Mutating a minibinder against an Arc-like DNA binding domain-containing protein

The target is an Arc-like DNA binding domain-containing protein from Gammaproteobacteria.

Target sequence: MDEAMKNKDSNSRTAPKVMVRLNSQCHEGLTDLAQQHGRSMNAECVMGLISWLDHQKRCAVIRKMLISQLDEADVAVLLAKLPVVTEEPGLASDKISTMLRYTPYIRDRMAEQAKSHEVSVHSMLLTALAWWVNVSRQVNALLEAIIDQGGALQAQLLDQPARSAA

Starting binder: DLEDEIDKIWDEFAEIFEDKPLSLSEILSLLKKLSERLEPLAKKRNDDPDSPSYVYEFLKSILRRLQ

Folding the sequences together gives this model.
């Protein structure tokens, strides 16, 4: 697709869009991830939906690779501390309406998945985005633990505390 | 196709990681090699300049934090 065709396809008036009602925990998680990744909230959501649809194996592989480099007991403690985002019915009315623009591919795949799971498209979108926040937080925590392990090992070898660590 | 090629690269590296415990320097070297292998493929997947590939951005983030 050339540049002109691509720009026309990404025009907000012609791109598929949907209003998603996110709970505050999910919205905050997506906002934080978008800032961390240097992209818009919409782009972060699109990445999450693509990952949910097509890349769940890759996310699982990354997670397992990181876990394999840490002590199993430390992993269990670390992951148990993480907040878990859920999109459960009956949660407080702290929902935040977010306009989400994506592609015909994502629209059609999410609709197909929603039909297969006998839930609404909106519910399927919420499930996917909550999953993305949760898996991304786990990966980030595991990565931080690996970095800290390297720093702590260095401090032990030098018989000094890590810089700025306490 | 492109996705299958990316998946094969991931599987190759996953086997290396699962084979034995690695030092931090070995992890950094492997992740750098993985990132170099995946970067051109991730860019092909990502026709929209405002929607970079999860794989590319994630690996860059890991490498920055481990270095």
């Amino acid at each position: 697709m050339d540049e002109a065709m691509k720009n026309k396809d990404s025009n907000s008036r012609t791109a598929p869009k949907v209003m998603v009602r996110l709970n505050s925990q999910c919205h905050e998680g997506l906002t934080d991830l978008a800032q961390q990744h240097g992209r818009s909230m919409n782009a972060e959501c699109v990445m999450g939906l693509i990952s949910w649809l097509d890349h769940q194996k890759r996310c699982a592989v990354i997670r397992k690779m990181l876990i394999s480099q840490l002590d199993e007991a430390d992993v269990a403690v670390l992951l148990a501390k993480l907040p878990v985002v859920t999109e459960e019915p009956g949660l407080a009315s702290d929902k935040i309406s977010t306009m989400l623009r994506y592609t015909p591919y994502i629209r059609d795949r999410m609709a197909e998945q929603a039909k297969s799971h006998e839930v609404s498209v909106h519910s399927m979108l919420l499930t996917a985005l909550a999953w993305w926040v949760n898996v991304s937080r786990q990966v980030n925590a595991l990565l931080e633990a690996i970095i800290d392990q390297g720093g702590a090992l260095q401090a032990q070898l030098l018989d000094q505390p890590a810089r700025s660590a306490a | 196709d492109l996705e299958d090629e990316i998946d094969k690269i991931w599987d190759e590296f996953a086997e290396i990681f699962e084979d034995k415990p690695l030092s931090l320097s070995e992890i950094l070297s492997l992740l750098k090699k993985l990132s170099e292998r995946l970067e051109p493929l991730a860019k092909k997947r990502n026709d929209d300049p405002d929607s970079p590939s999860y794989v590319y951005e994630f690996l860059k983030s890991i490498l920055r934090r481990l270095q």

All structures and effects on binding here are computed rather than measured, and reflect how a structure prediction model judges the interface.

What does P21H do to a binder loop where proline only grazes the target's Q69? Predicted binding stays about level, so the starting design remains the incumbent, the best design so far. Histidine just brushes target S68. The pose shifts, bringing binder R45 into a salt bridge with target D54 and binder V55 against target R58, with no evident net benefit.

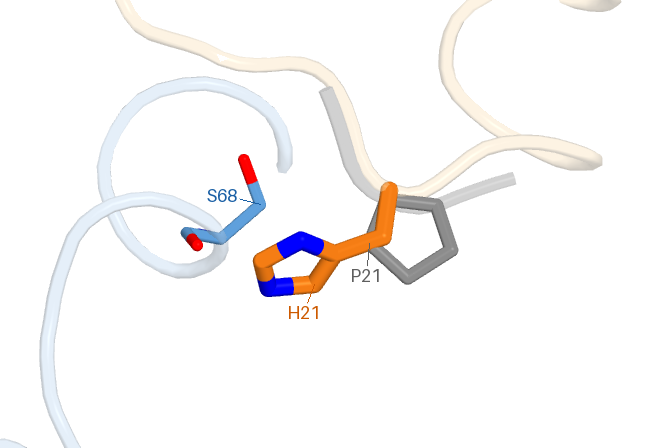
P21H near target S68, with the old binder overlaid on the new pose, the old side chain in gray, the new one in orange and target residues in blue. Only one of the repeated predictions is pictured each time, with dashes for its possible hydrogen bonds; only those that persist from model to model count as bonds in the text.

How does the binder fare with D47Y, at a loop residue with no stable target contact, and F58V, at a helix 3 ring resting on target I62 and V139? The pair is predicted to diminish binding sharply and is dropped. No reliable pose emerges. Valine may be too small to fill the ring's hydrophobic site, though D47Y could share the blame.

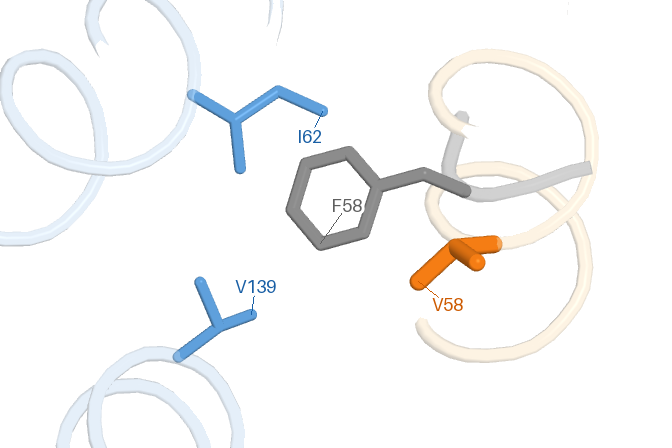
The binder's F58V mutation beside target I62 and V139.

What about L31Y, which replaces a helix 2 leucine in faint contact with target M65? Predicted binding is greatly diminished, and leucine stays. The mutant cannot be placed on the target with confidence, so contacts offer no explanation. Possibly the larger, more polar tyrosine disturbs the packing of the binder's own helices.

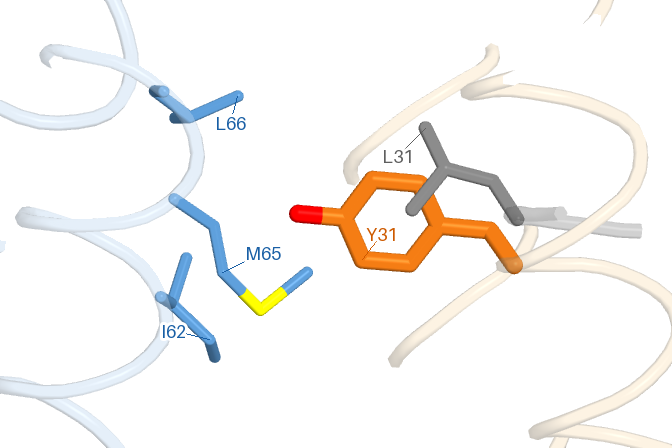
L31Y overlaid on the earlier design's pose, with target I62, M65 and L66.

What happens with E3N and R65V, given that E3 in binder helix 1 forms a salt bridge with target R58, while R65 in helix 3 lies on target L143 and pairs with E144? Modelled binding hardly moves, and neither mutation is kept. In a shifted pose, N3 hydrogen bonds to R58 and V65 rests on target N140 and L143. Binder D11 also loses its bridge to target K57, but new packing against target H37, M47 and I146 may offset the lost charge pairs.

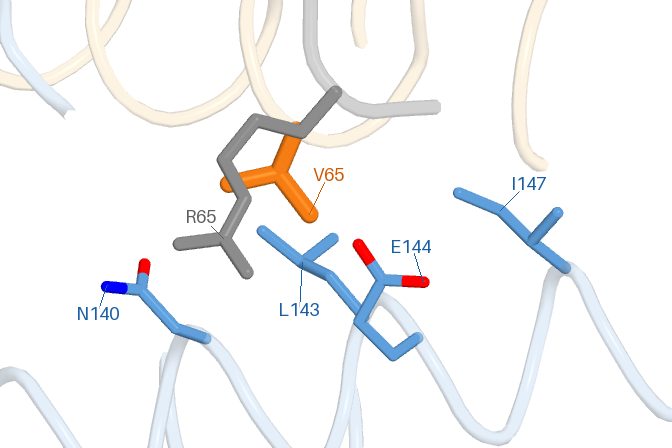
R65V among target N140, L143, E144 and I147, with the old binder overlaid on the new pose.

What comes of L22Y, where the binder's loop leucine leans on target Q69 and makes a backbone hydrogen bond to it? This mutation is predicted to boost binding, and the mutant becomes the incumbent. Y22 retains only the backbone bond. Elsewhere, binder L24, D50 and F58 gain contacts with target G150, Y105 and W132, respectively, while binder D11 loses its bridge to K57. The benefit therefore seems indirect, perhaps a small adjustment in how the binder sits.

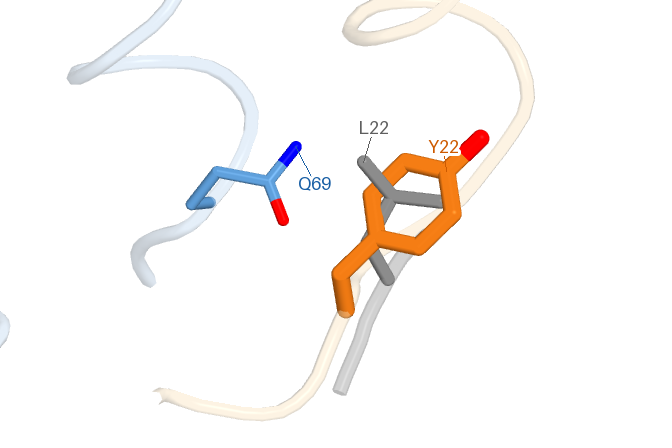
The binder's L22Y mutation beside target Q69.

How do P21R and F58Y act together, replacing the proline that skims target Q69 and the ring that meets target I62, W132 and V139? They are predicted to boost binding, and both are carried forward. R21 hydrogen bonds to the target backbone at S68 and L70, lies along Q69 and L70, and forms a salt bridge with D71. Y58 sits against target C59 and W132, while binder R65 loses its packing on E144. Arginine's reach and charge plausibly suit the exposed carbonyls and acid at the end of this target helix, but the two mutations' shares are not separated.

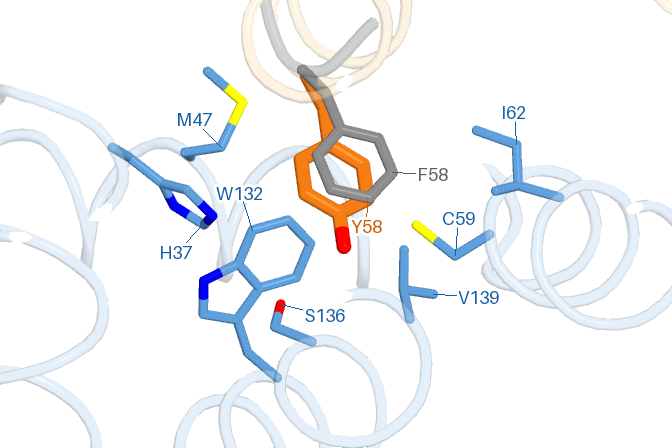
F58Y with target H37, M47, C59, I62, W132, S136 and V139.

What if E3R reverses the charge of the binder glutamate paired with target R58? Expected binding is much the same, so E3 stays. The salt bridge disappears, but R3 makes a backbone hydrogen bond to R58. Binder W10 gains a hydrogen bond to the backbone of R58, and binder A14 takes over its contact with target M65. As with E3N, the charge pair at this position appears dispensable.

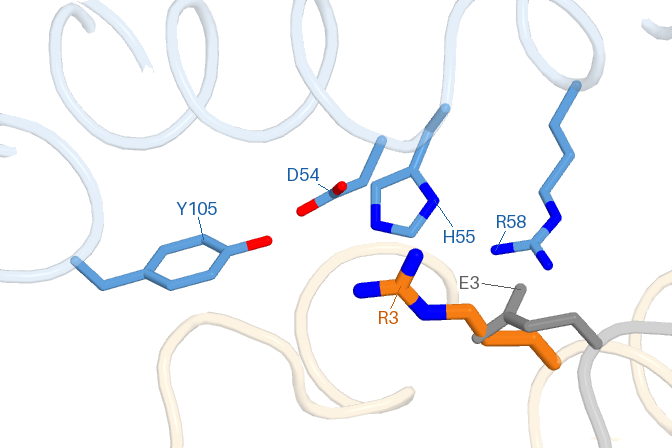
E3R near target D54, H55, R58 and Y105.

What follows from D7K and R65Q, at binder residues that form salt bridges with target R58 and E144, respectively? The combination is predicted to diminish binding and is set aside. Neither new side chain holds a steady target contact. Binder I6 also comes away from R58, and binder R21 loses its bond to the S68 backbone. Because an earlier mutant tolerates losing R65, suspicion falls more on placing lysine near the positive R58, though glutamine at 65 need not behave like valine.

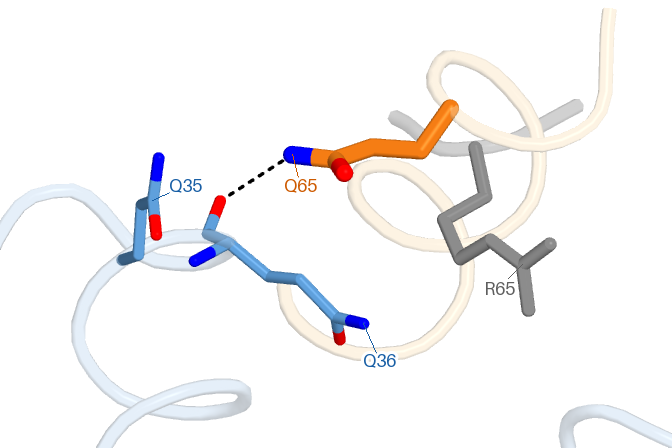
R65Q with target Q35 and Q36, the old binder overlaid on the new pose.

How does helix 1 respond to W10F, where tryptophan lies across target R58, V61, I62 and M65? A boost in binding is predicted, and F10 joins the incumbent. Phenylalanine gives up M65 but holds the rest, and binder L24 gains contact with target I147. The smaller ring may cover this largely hydrophobic patch well enough while letting the binder settle more comfortably.

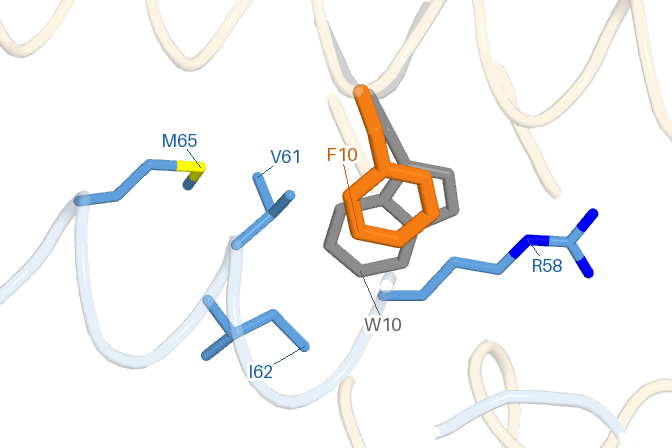
W10F against target R58, V61, I62 and M65.

What is the effect of E57D, which shortens a helix 3 acid on the fringe of target R39 and M47? Computed binding is essentially unchanged, and the incumbent stands. Aspartate makes the same marginal contacts, which suggests that the length of this acid matters little.

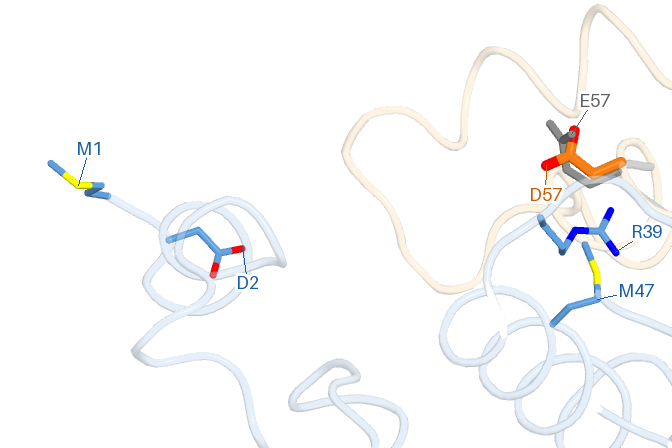
E57D near target M1, D2, R39 and M47.

What happens when D7S replaces a binder acid paired with target R58, and F10A replaces the ring on target R58, V61 and I62? Together they are predicted to diminish binding severely, and neither survives. S7 has no lasting contact, and A10 scarcely reaches V61. The pose shifts, with binder E3 losing its backbone bond to R58 and binder I27 meeting target I146. Helix 1 probably suffers from losing a charge pair and hydrophobic bulk at once, although either loss could dominate.

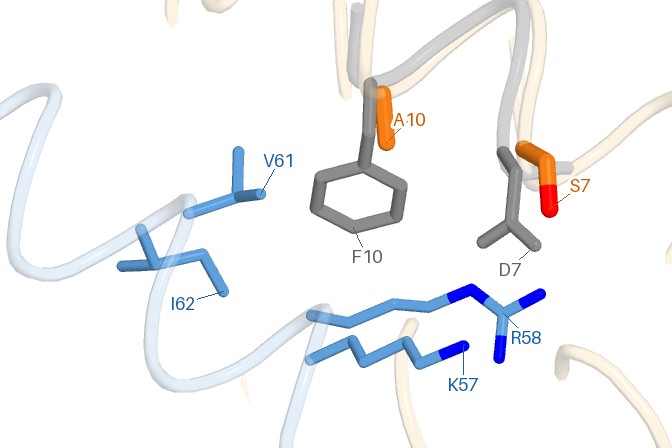
F10A and D7S opposite target K57, R58, V61 and I62.

What about K20R, at a binder loop residue with a backbone hydrogen bond to target Q69, combined with Y58F, at the ring now resting on target W132 and V139? The prediction is a draw, so K20 and Y58 remain. R20 preserves the backbone bond, and F58 touches target C59, I62, W132 and V139. Either ring seems to serve at 58, hinting that P21R supplies much of the earlier joint gain, though no mutant tests it alone.

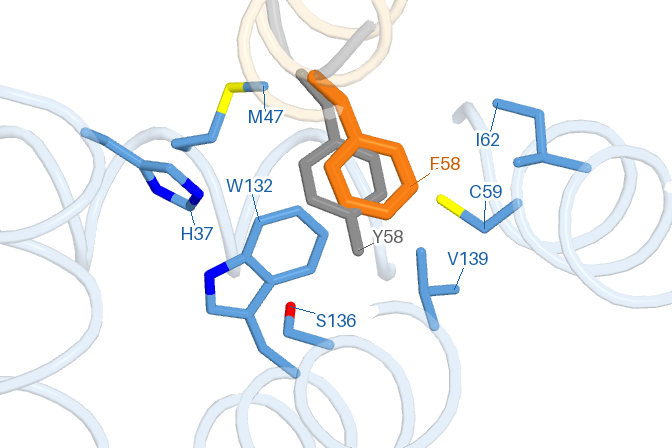
Y58F with target H37, M47, C59, I62, W132, S136 and V139.

What does V55I do in helix 3, where valine nestles against target H55 and R58? It leaves predicted binding about where it is and is not adopted. Isoleucine meets the same residues, so the site apparently has room for the extra carbon without rewarding it.

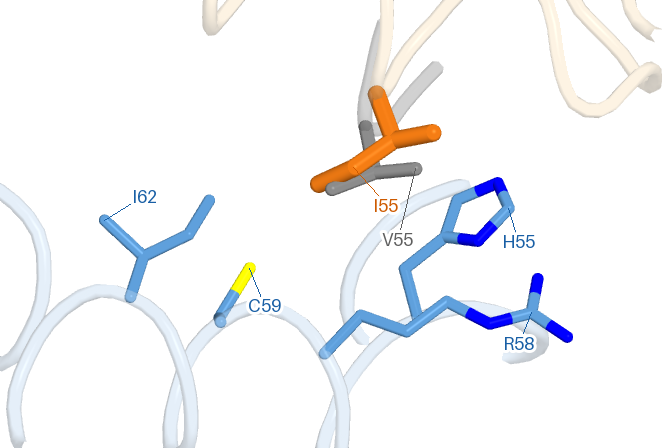
V55I beside target H55, R58, C59 and I62.

How does helix 2 take L24K and R45K, when its leucine touches target I147 and its arginine sits near the similarly charged target R58? There is no appreciable change in modelled binding, and the incumbent holds. K24 still meets I147, probably through its hydrocarbon stem, while K45 has no steady partner. Binder I27 and P49 gain contacts with target I146 and Y105. However, binder R21 loses its bond to the L70 backbone, and binder D50 leaves Y105 and approaches the target acid D54. These changes may cancel.

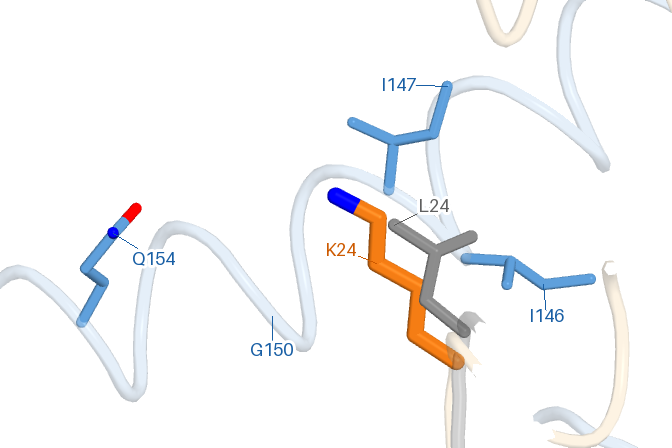
L24K near target I146, I147, G150 and Q154.

What results from F17A and N46E, given that F17 in binder helix 1 covers target M65 and Q69 and makes backbone hydrogen bonds to S68 and Q69, while loop residue N46 has no regular target contact? Binding is predicted to diminish steeply, and the mutant is discarded. A17 keeps M65 and the backbone bonds but no longer packs against Q69, and binder K20 loses its own bond to Q69. E46 remains unengaged, making the missing ring the likelier cause.

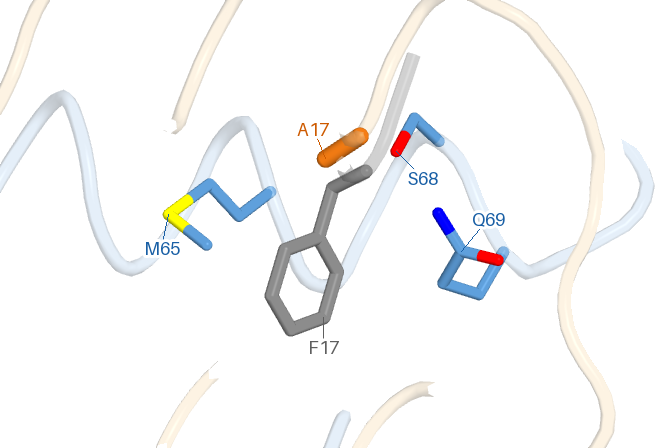
F17A beside target M65, S68 and Q69.

And F17N alone, which puts a polar amide in place of that ring on target M65 and Q69? It too is predicted to diminish binding greatly, so F17 stays. N17 retains only the M65 contact, and the pose shifts. Binder E18 loses its salt bridge to target K64, while K20 and R21 lose contacts with Q69. New packing on target C59, M65 and I146 evidently does not compensate. Both substitutions at 17 suggest that the large hydrophobic ring holds the neighboring binder loop against the target.

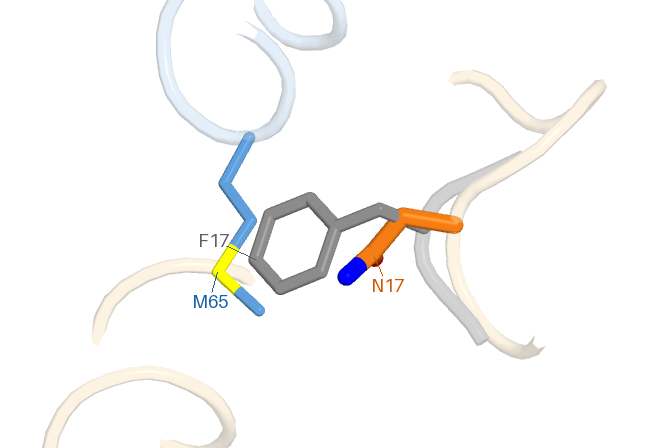
F17N near target M65, with the old binder overlaid on the new pose.

What do S53K and S61D do in helix 3, where S53 has no consistent target contact and S61 touches target H37 and hydrogen bonds to R39? The pair is predicted to boost binding, giving a new incumbent. D61 stays against H37 and forms a salt bridge with R39, while K53 finds no steady partner. Binder P49 gains contact with target Y105, and binder D50 moves against target D54 despite their like charges. The new charge pair is a plausible source of the gain, but K53 could help indirectly, since lysine generally suits a helix better than serine.

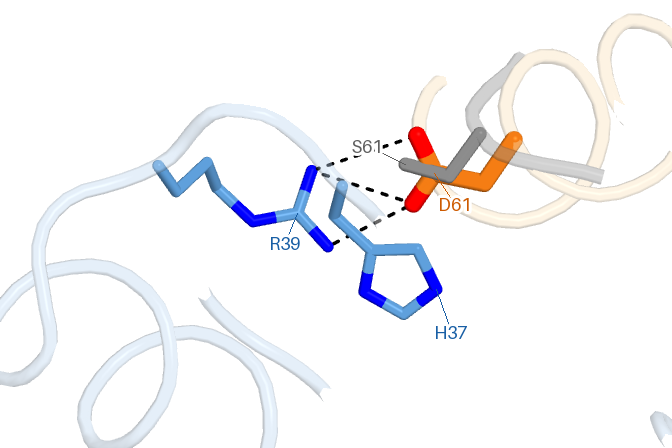
S61D beside target H37 and R39.

Which design comes out best overall? It carries W10F, P21R, L22Y, S53K, F58Y and S61D, which together are predicted to boost binding greatly over the start, with a confidently modelled interface.

Final binder: DLEDEIDKIFDEFAEIFEDKRYSLSEILSLLKKLSERLEPLAKKRNDDPDSPKYVYEYLKDILRRLQ

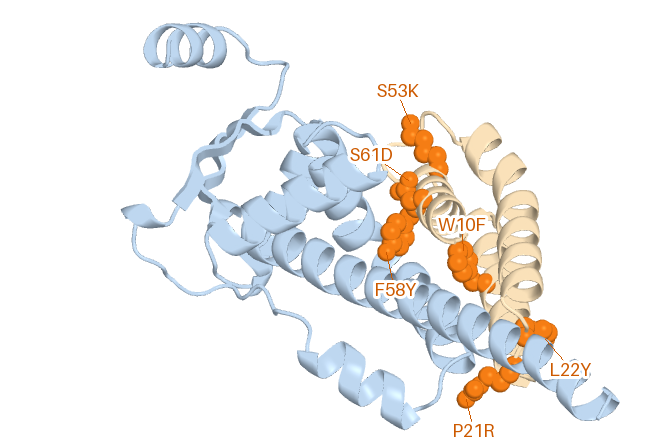
The whole final complex, with the target in pale blue, the binder in pale orange and side chains that differ from the start as orange spheres.

What, then, does this target want from a binder? On helix 1, the predictions favor phenylalanine at 10, against target R58, V61 and I62, and at 17, against target M65 and Q69. They also lean toward an acid at 7 to pair with R58. In the following loop, they favor arginine at 21, reaching target S68 through D71, and tyrosine at 22, whose benefit looks indirect. On helix 3, they favor phenylalanine or tyrosine at 58 against target W132, and aspartate at 61 facing target R39, tested only alongside K53. The binder's hydrophobic I62 and L66, never varied, cover the patch around target L143.

Binder positions 3, 20, 24, 45, 55 and 57 tolerate the substitutions tried without predicted gain. The clearest things to avoid are tyrosine at 31 and a small or polar residue at 17. On the less certain evidence of paired mutations, the predictions also disfavor removing the acid at 7 or trading the rings at 10 and 58 for small side chains.